# Shaping a Minibinder to the Strands of FhuC

The surface covered by this binder is made mostly of β-strands, with hydrophobic side chains flanked by polar and charged residues. It belongs to FhuC, the iron(3+)-hydroxamate import ATP-binding protein of Enterobacterales.

Target sequence: MSAWPAAERARSIAFLAQNDLPDLRLSVEDYVALGRLPHGERSATGKRIVDEAIGETGLAPLRHRPLGRLSGGQRQRAALARALAQSPDLLLLDEPTNHLDPPGRSALLSLVKNKDIAVIAVLHDLPVAEAFADRILVLNDSRQVACGTPEAVLQTPVILPVFGMNSFKVAHPVSGKTLRIFDVPHCA

Starting minibinder, 93 residues: MSDNFDPEQPVPLPPDLTDEQVIAALLEAAVERGATTPKDMLLAVKHGLVRRGLLSTEMLRRAARAVQAWLSGRVEIRRGDDGRPTFRPRRRR

Predicted structure:
């Protein structure tokens, strides 16, 4: 293969990895700016993209703070911001909601879902997977157990052997709408 | 052409490939079949790994790194005398 044009080589897969060990002395701004390195840009466009990613992930008040002084949830947001700053075609997320409370988790997943980016996410939280994913692949011991829409996959026969949970639908006691409930069996 | 790419199409592979060789063979097959985007390439490799009972978070990362390195021109896929594909660093020009 011949050398690729720099712009084409910058289009890529971006990673949010659970166990990355960044230089904790970097500020949020400098860390997020690393997402621009594949593009080779020190430009107004690159700066604007970094600023947007910082803002969208709720990190603007912390932009000058070293990563070592962030909470786990704030560091996770910084890693997502760096991945978004890469302007990727495909985003691979390894448990992107770690360290986030339910409102923070919902906000970040909504942000990612609204981007025009293909996403592959590794998730261990079934309600999160149901709300976020268009399609779910369930693995057990690296083997596919099920693949399909959340409705097709998140059934007791699939998830009980893998996750130890029942799945069933109930009417919401106030609104009446159908909810999917995941429940750990309580052996009596 | 690329509209007709099926990342789930099975890829026959030789026996006894290493994990890296499996990724290389799956990526090579995806490209030969018309995958042109990082999404289609990675999905094709992922599906092949699933069929072989090899998919894990780490294998998905390795596959994604391999696709990225191939797209960026840092590696190429070469076949040795035994016909087994592998990733090799591409020399700077």
């Amino acid at each position: 293969m011949s050398a690729w044009p720099a712009a084409e080589r910058a289009r890529s897969i971006a990673f949010l990895a659970q166990n990355d060990l960044p230089d904790l002395r970097l500020s949020v701004e400098d860390y997020v700016a690393l997402g621009r390195l594949p593009h080779g840009e020190r430009s107004a466009t690159g700066k604007r993209i970094v600023d947007e990613a910082i803002g969208e992930t709720g990190l603007a008040p912390l932009r000058h703070r070293p990563l070592g002084r962030l909470s786990g949830g704030q560091r996770q947001r910084a890693a997502l911001a760096r991945a978004l700053a890469q302007s990727p075609d495909l985003l691979l997320l390894d448990e992107p909601t770690n360290h986030l409370d339910p409102p923070g988790r919902s906000a970040l997943l909504s942000l990612v879902k609204n981007k025009d980016i293909a996403v592959i996410a590794v998730l261990h939280d079934l309600p999160v997977a149901e709300a976020f994913a268009d399609r779910i692949l369930v693995l057990n011991d690296s083997r596919q157990v099920a693949c399909g829409t959340p409705e097709a996959v998140l059934q007791t026969p699939v998830i009980l052997p893998v996750f130890g949970m029942n799945s069933f639908k109930v009417a919401h006691p106030v609104s009446g709408k159908t909810l999917r409930i995941f429940d750990v069996p309580h052996c009596a | 052409m690329s509209d007709n790419f099926d990342p789930e199409q099975p890829v026959p592979l030789p026996p006894d490939l290493t994990d890296e060789q499996v990724i290389a063979a799956l990526l090579e097959a995806a490209v030969e079949r018309g995958a042109t985007t990082p999404k289609d390439m990675l999905l094709a490799v992922k599906h092949g790994l699933v069929r072989r009972g090899l998919l894990s978070t780490e294998m998905l990362r390795r596959a994604a790194r391999a696709v990225q390195a191939w797209l960026s021109g840092r590696v190429e896929i070469r076949r040795g005398d035994d016909g087994r594909p592998t990733f090799r660093p591409r020399r700077r020009r």

None of these binders has been made or assayed; structures and outcomes alike are computed. Each variant is compared with the working design, the best one so far.

## Helices 2 and 3 and their adjoining loops

Problem: Does the G53→P/L55→S variant hold onto the target as well as the starting design?

Solution: No, it is predicted to hold on less well. In the loop between the helices, binder G53 grazes target S142, while binder L55 rests on target L139 and makes a backbone hydrogen bond to S142. The variant cannot be placed reliably. Serine may give up useful packing, or proline may distort the loop.

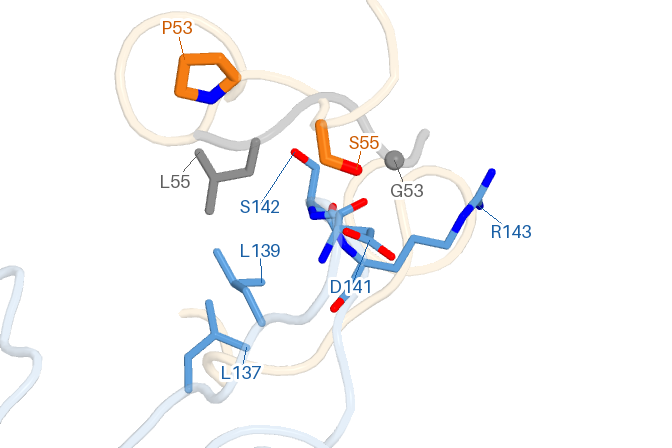
G53→P/L55→S laid onto the earlier pose near target L139 and S142, with old side chains gray, new ones orange and target residues blue. Dashes in these pictures mark polar contacts in a single prediction; the discussion ignores those that don't recur across predictions.

Problem: Would swapping the working design for L60→V/R90→K be an improvement?

Solution: No, a predicted setback. L60, on binder helix 3, lies against target L92, whereas binder loop residue R90 has no lasting contact. Valine may be too short to reach, but the variant's placement is uncertain and neither change is isolated.

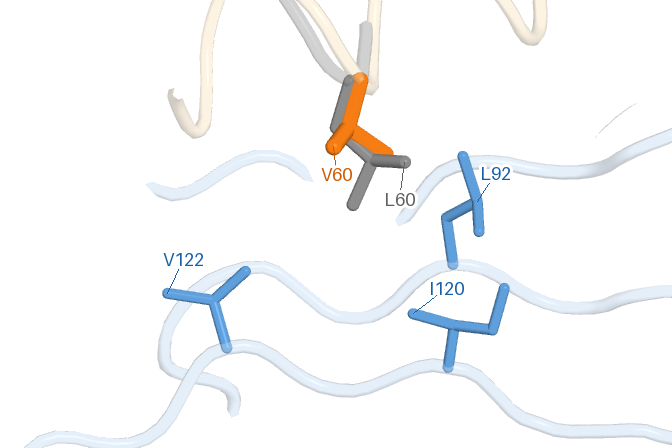
L60→V beside target L92, I120 and V122.

Problem: What is A64→L likely to do to binding?

Solution: Diminish it, by prediction. A64, on binder helix 3, fits against target I13 and F15. No dependable arrangement emerges with leucine, which suggests there is little spare room here.

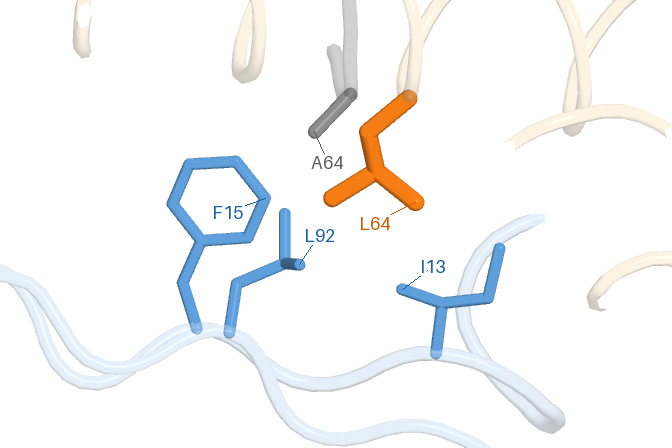
A64→L with target I13, F15 and L92.

Problem: Would ordering K39→I/L71→F give us a better binder?

Solution: No, we should expect a worse one. Binder K39, on helix 2, leans on target A118, and binder L71, on helix 3, skims target R9. The new contacts are unresolved, and the old ones do not explain the loss.

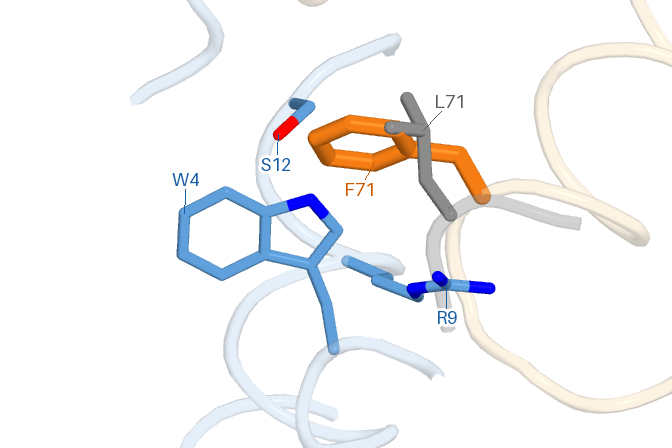
L71→F near target W4, R9 and S12.

Problem: Does L43→F/L54→H damage binding?

Solution: It does; modelled binding suffers. Binder L43, on helix 2, only brushes target I120, as binder loop residue L54 does target S142. The rings may be hard to accommodate, but without a trustworthy complex that remains a guess.

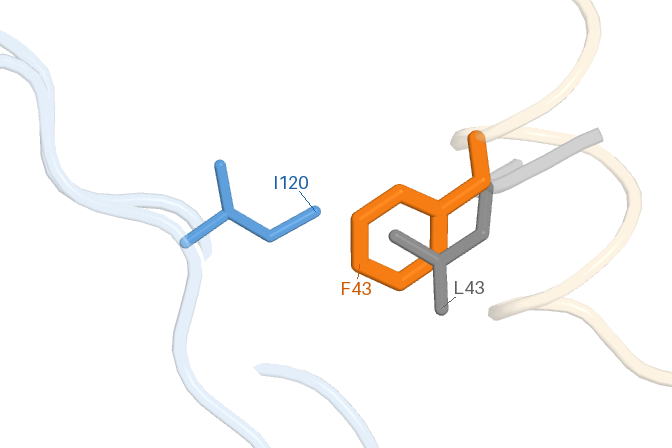
L43→F beside target I120.

Problem: Does G73→D improve binding?

Solution: No, it makes predicted binding worse. This binder loop glycine has no persistent target contact, and the variant's position is unclear, so contacts offer no explanation. Perhaps the loop needs glycine's backbone freedom.

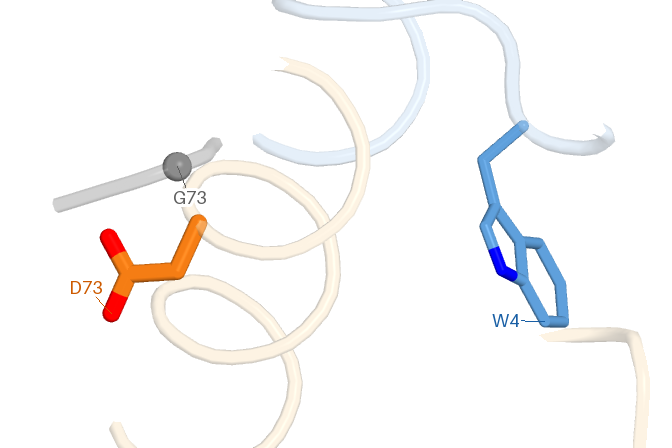
G73→D with target W4.

Problem: Does L42→D/A64→V keep its grip on the target?

Solution: No, the computed grip weakens. Binder L42, on helix 2, nestles against target L90 and I120, and binder A64 against target I13 and F15. Although the variant has no reliable placement, burying a carboxylate is probably costly, and valine may crowd position 64 much as leucine might.

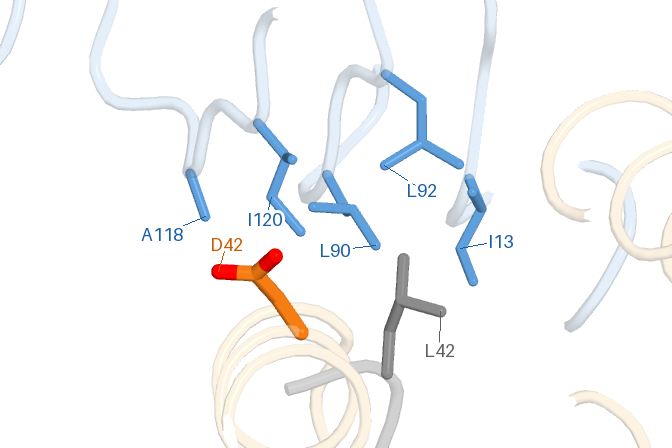
L42→D among target L90, L92 and I120.

Problem: Would moving to G53→P/V75→A be a step forward?

Solution: No, a step back in the predictions, with no well-defined complex. Binder G53 lightly meets target S142, while V75, on the binder's first strand, has no regular target partner. Both variants carrying P53 lose, which casts suspicion on proline without isolating it.

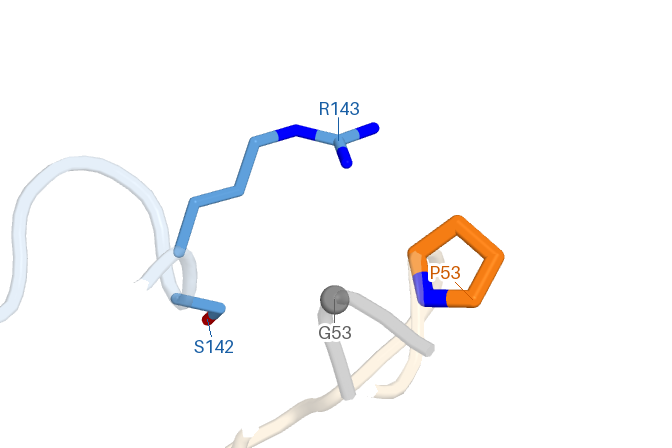
G53→P laid onto the earlier pose near target S142 and R143.

Problem: What should we expect from V67→Y?

Solution: Weaker predicted binding. V67, on binder helix 3, sits against target I13. Tyrosine's contacts cannot be assigned, but its ring may be too large for a spot that suits valine.

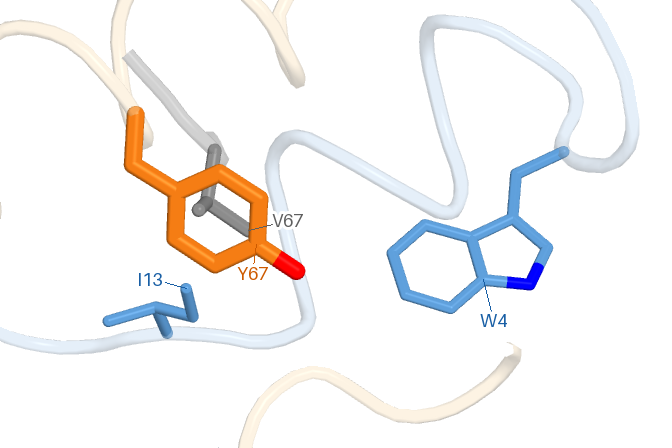
V67→Y near target W4 and I13.

Problem: Would L60→K be a better binder to order?

Solution: No, a worse one by prediction. A charged side chain replaces the binder leucine that meets target L92, and no convincing bound arrangement results. Together with the valine variant, this suggests that position 60 needs both reach and a nonpolar tip.

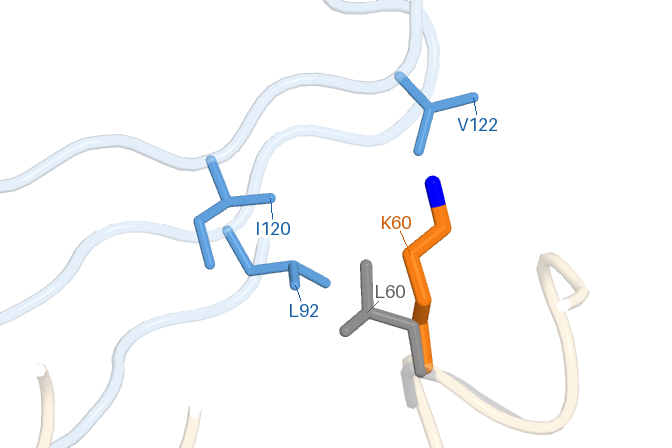
L60→K laid onto the earlier pose beside target L92, I120 and V122.

## The two ends of helix 2

Problem: Does V50→A harm binding?

Solution: It doesn't; predicted binding improves. On binder helix 2, valine packs against target Q144. Alanine keeps that contact and adds a hydrogen bond between their backbones, plausibly because a smaller side chain lets the chains approach.

Elsewhere, binder E8 gains a salt bridge to target R135, and binder R51 a backbone hydrogen bond to target R143. Target L92 now meets binder L42 instead of binder L60. This variant becomes the working design.

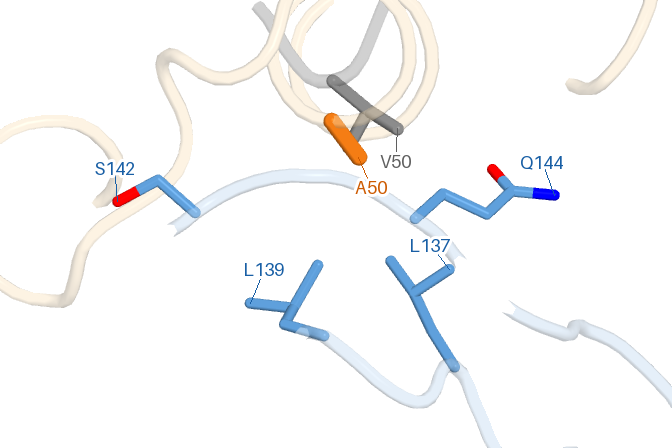
V50→A among target L137, L139, S142 and Q144.

Problem: Does P38→R/Q68→Y strengthen binding?

Solution: No, computed binding is far worse. Binder P38, on helix 2, and Q68, on helix 3, both press on target I13. The variant cannot be positioned with confidence; larger side chains may disrupt this shared site, though either could be responsible.

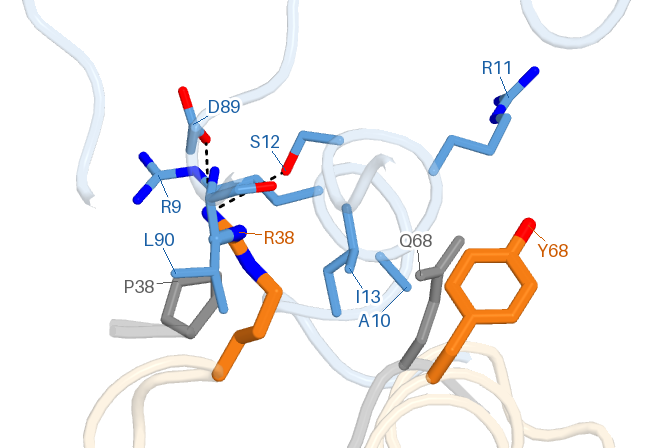
P38→R/Q68→Y around target R11, S12, I13 and D89.

Problem: Does R51→Q/L55→F hold on as well as the working design?

Solution: Yes, and it is predicted to do even better. Binder position 51, on helix 2, retains its backbone hydrogen bond to target R143. Binder F55 preserves leucine's contact with target L139 and its backbone bonds to target S142, and now packs against S142 too. Binder T57 also gains contact with target V122.

The broader ring may cover this surface more fully, although glutamine could contribute. Both changes are carried forward.

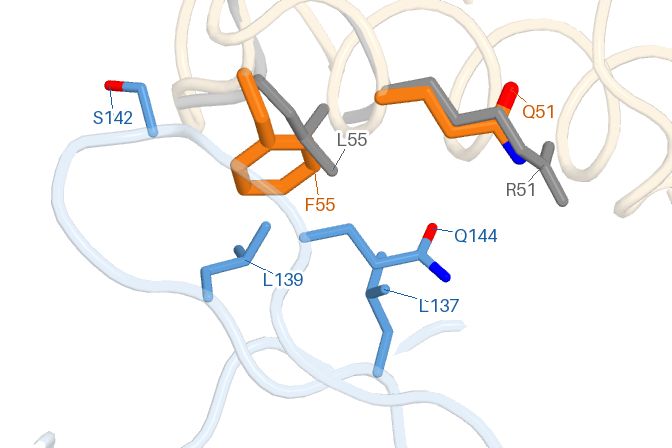
R51→Q/L55→F with target L137, L139, S142 and Q144.

## The connecting loop and the helix faces

Problem: Would trading the working design for F55→Y/R65→V improve matters?

Solution: No, it is a modelled setback. Binder Y55 makes the same contacts as phenylalanine, and binder position 65, on helix 3, has no stable contact before or after. Binder T57, however, loses target V122. The added hydroxyl might nudge the loop, or valine might unsettle the helix.

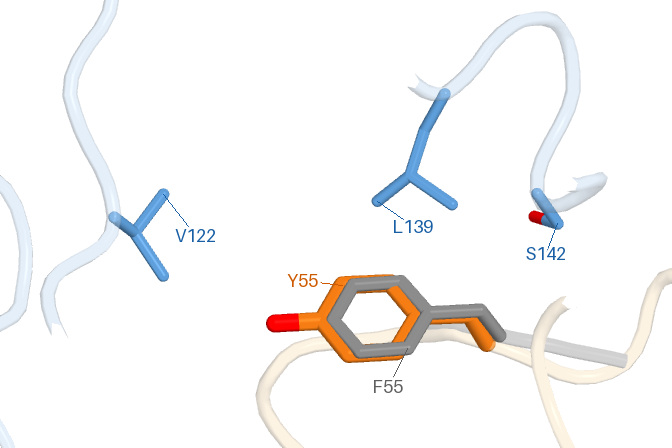
F55→Y near target V122, L139 and S142.

Problem: How is K46→I/T57→H likely to affect binding?

Solution: It is predicted to enhance it. On binder helix 2, K46 lies against target L137, whereas I46 meets target I120, a natural hydrophobic partner. On binder helix 3, T57 touches target D94 and V122, whereas H57 both packs against and hydrogen-bonds to target D94 and E95. Histidine's ability to donate hydrogen bonds plausibly suits this acidic pair.

Binder H47 also gains a hydrogen bond to target Q144 and packing with target C147, and binder P38 reaches target D89. Binder A50 and A64 lose target L137 and I13, respectively. Both changes join the working design, with neither earning sole credit.

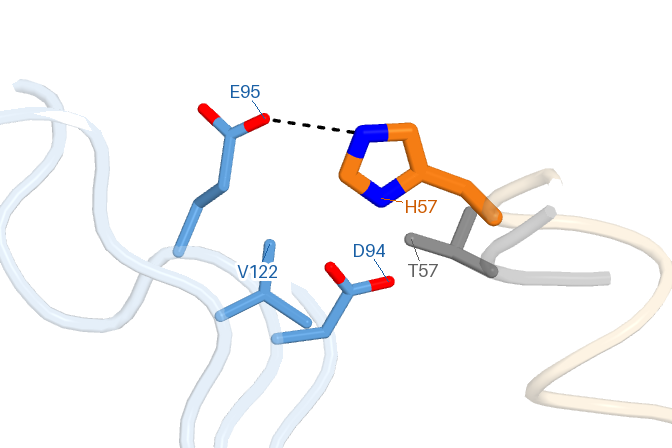
T57→H beside target D94, E95 and V122.

Problem: Would ordering L54→D get us a better binder than we have now?

Solution: No, an equivalent one is expected. Binder L54 by now shares a backbone hydrogen bond with target S142, which aspartate only grazes. Binder R52 gains a backbone hydrogen bond to target R143, perhaps compensating. The working design keeps leucine.

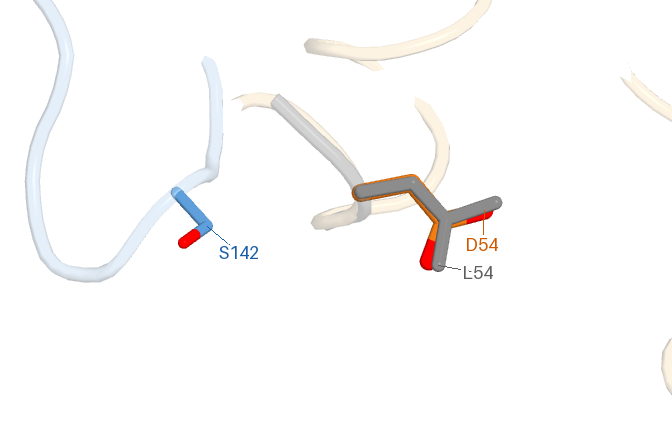
L54→D beside target S142.

Problem: Does P38→M/Q68→S hurt binding?

Solution: It does; predicted binding suffers. Binder P38 touches target R11, I13, D89 and L90, whereas methionine reaches only target S12 and I13. Binder Q68 rests on target S12 and hydrogen-bonds to the backbone of target I13; serine, presumably too short, does neither. Binder A64 gains target F15, but binder V67 loses target I13. Neither change is kept.

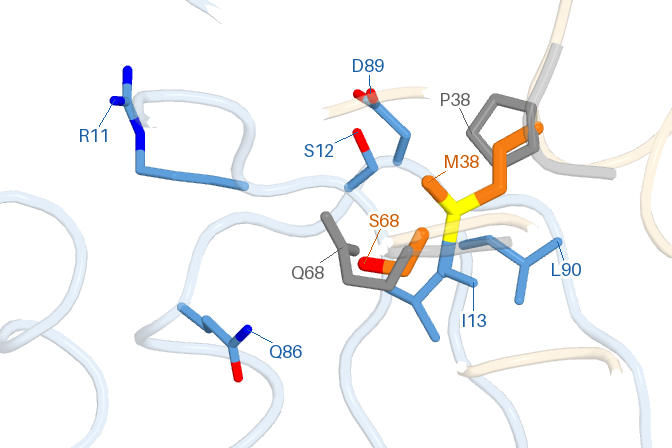
P38→M/Q68→S around target R11, S12, I13, D89 and L90.

## The whole interface

The best design overall carries K46→I/V50→A/R51→Q/L55→F/T57→H. Its predicted binding is far better than the starting design's, and its interface is modelled with confidence.

Final sequence: MSDNFDPEQPVPLPPDLTDEQVIAALLEAAVERGATTPKDMLLAVIHGLAQRGLFSHEMLRRAARAVQAWLSGRVEIRRGDDGRPTFRPRRRR

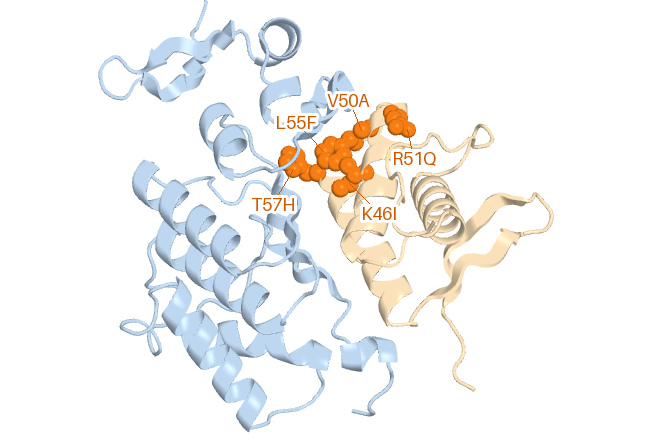
The final complex, with the target pale blue, the binder pale orange and side chains that differ from the start as orange spheres.

What does FhuC want from a binder? The predictions favor aliphatic side chains at binder positions 42, 43, 46 and 60, covering target L90, L92 and I120. Around target I13, they favor the binder's compact P38 and V67, with Q68 long enough to bond to the target backbone.

Along target S142 to Q144, they favor backbone hydrogen bonds, accompanied by a small alanine at binder 50 and a nonpolar ring at binder 55. Charged target residues get complementary partners: binder H57 and R61 at the acidic D94–E95 patch, and binder E8 at target R135.

The predictions argue against charge at binder 60, bulk at 64 or 67, and aspartate at 73. Less certainly, since these changes come in pairs, they also discourage charge at binder 42, proline at 53, serine or tyrosine at 55, and replacing P38 and Q68.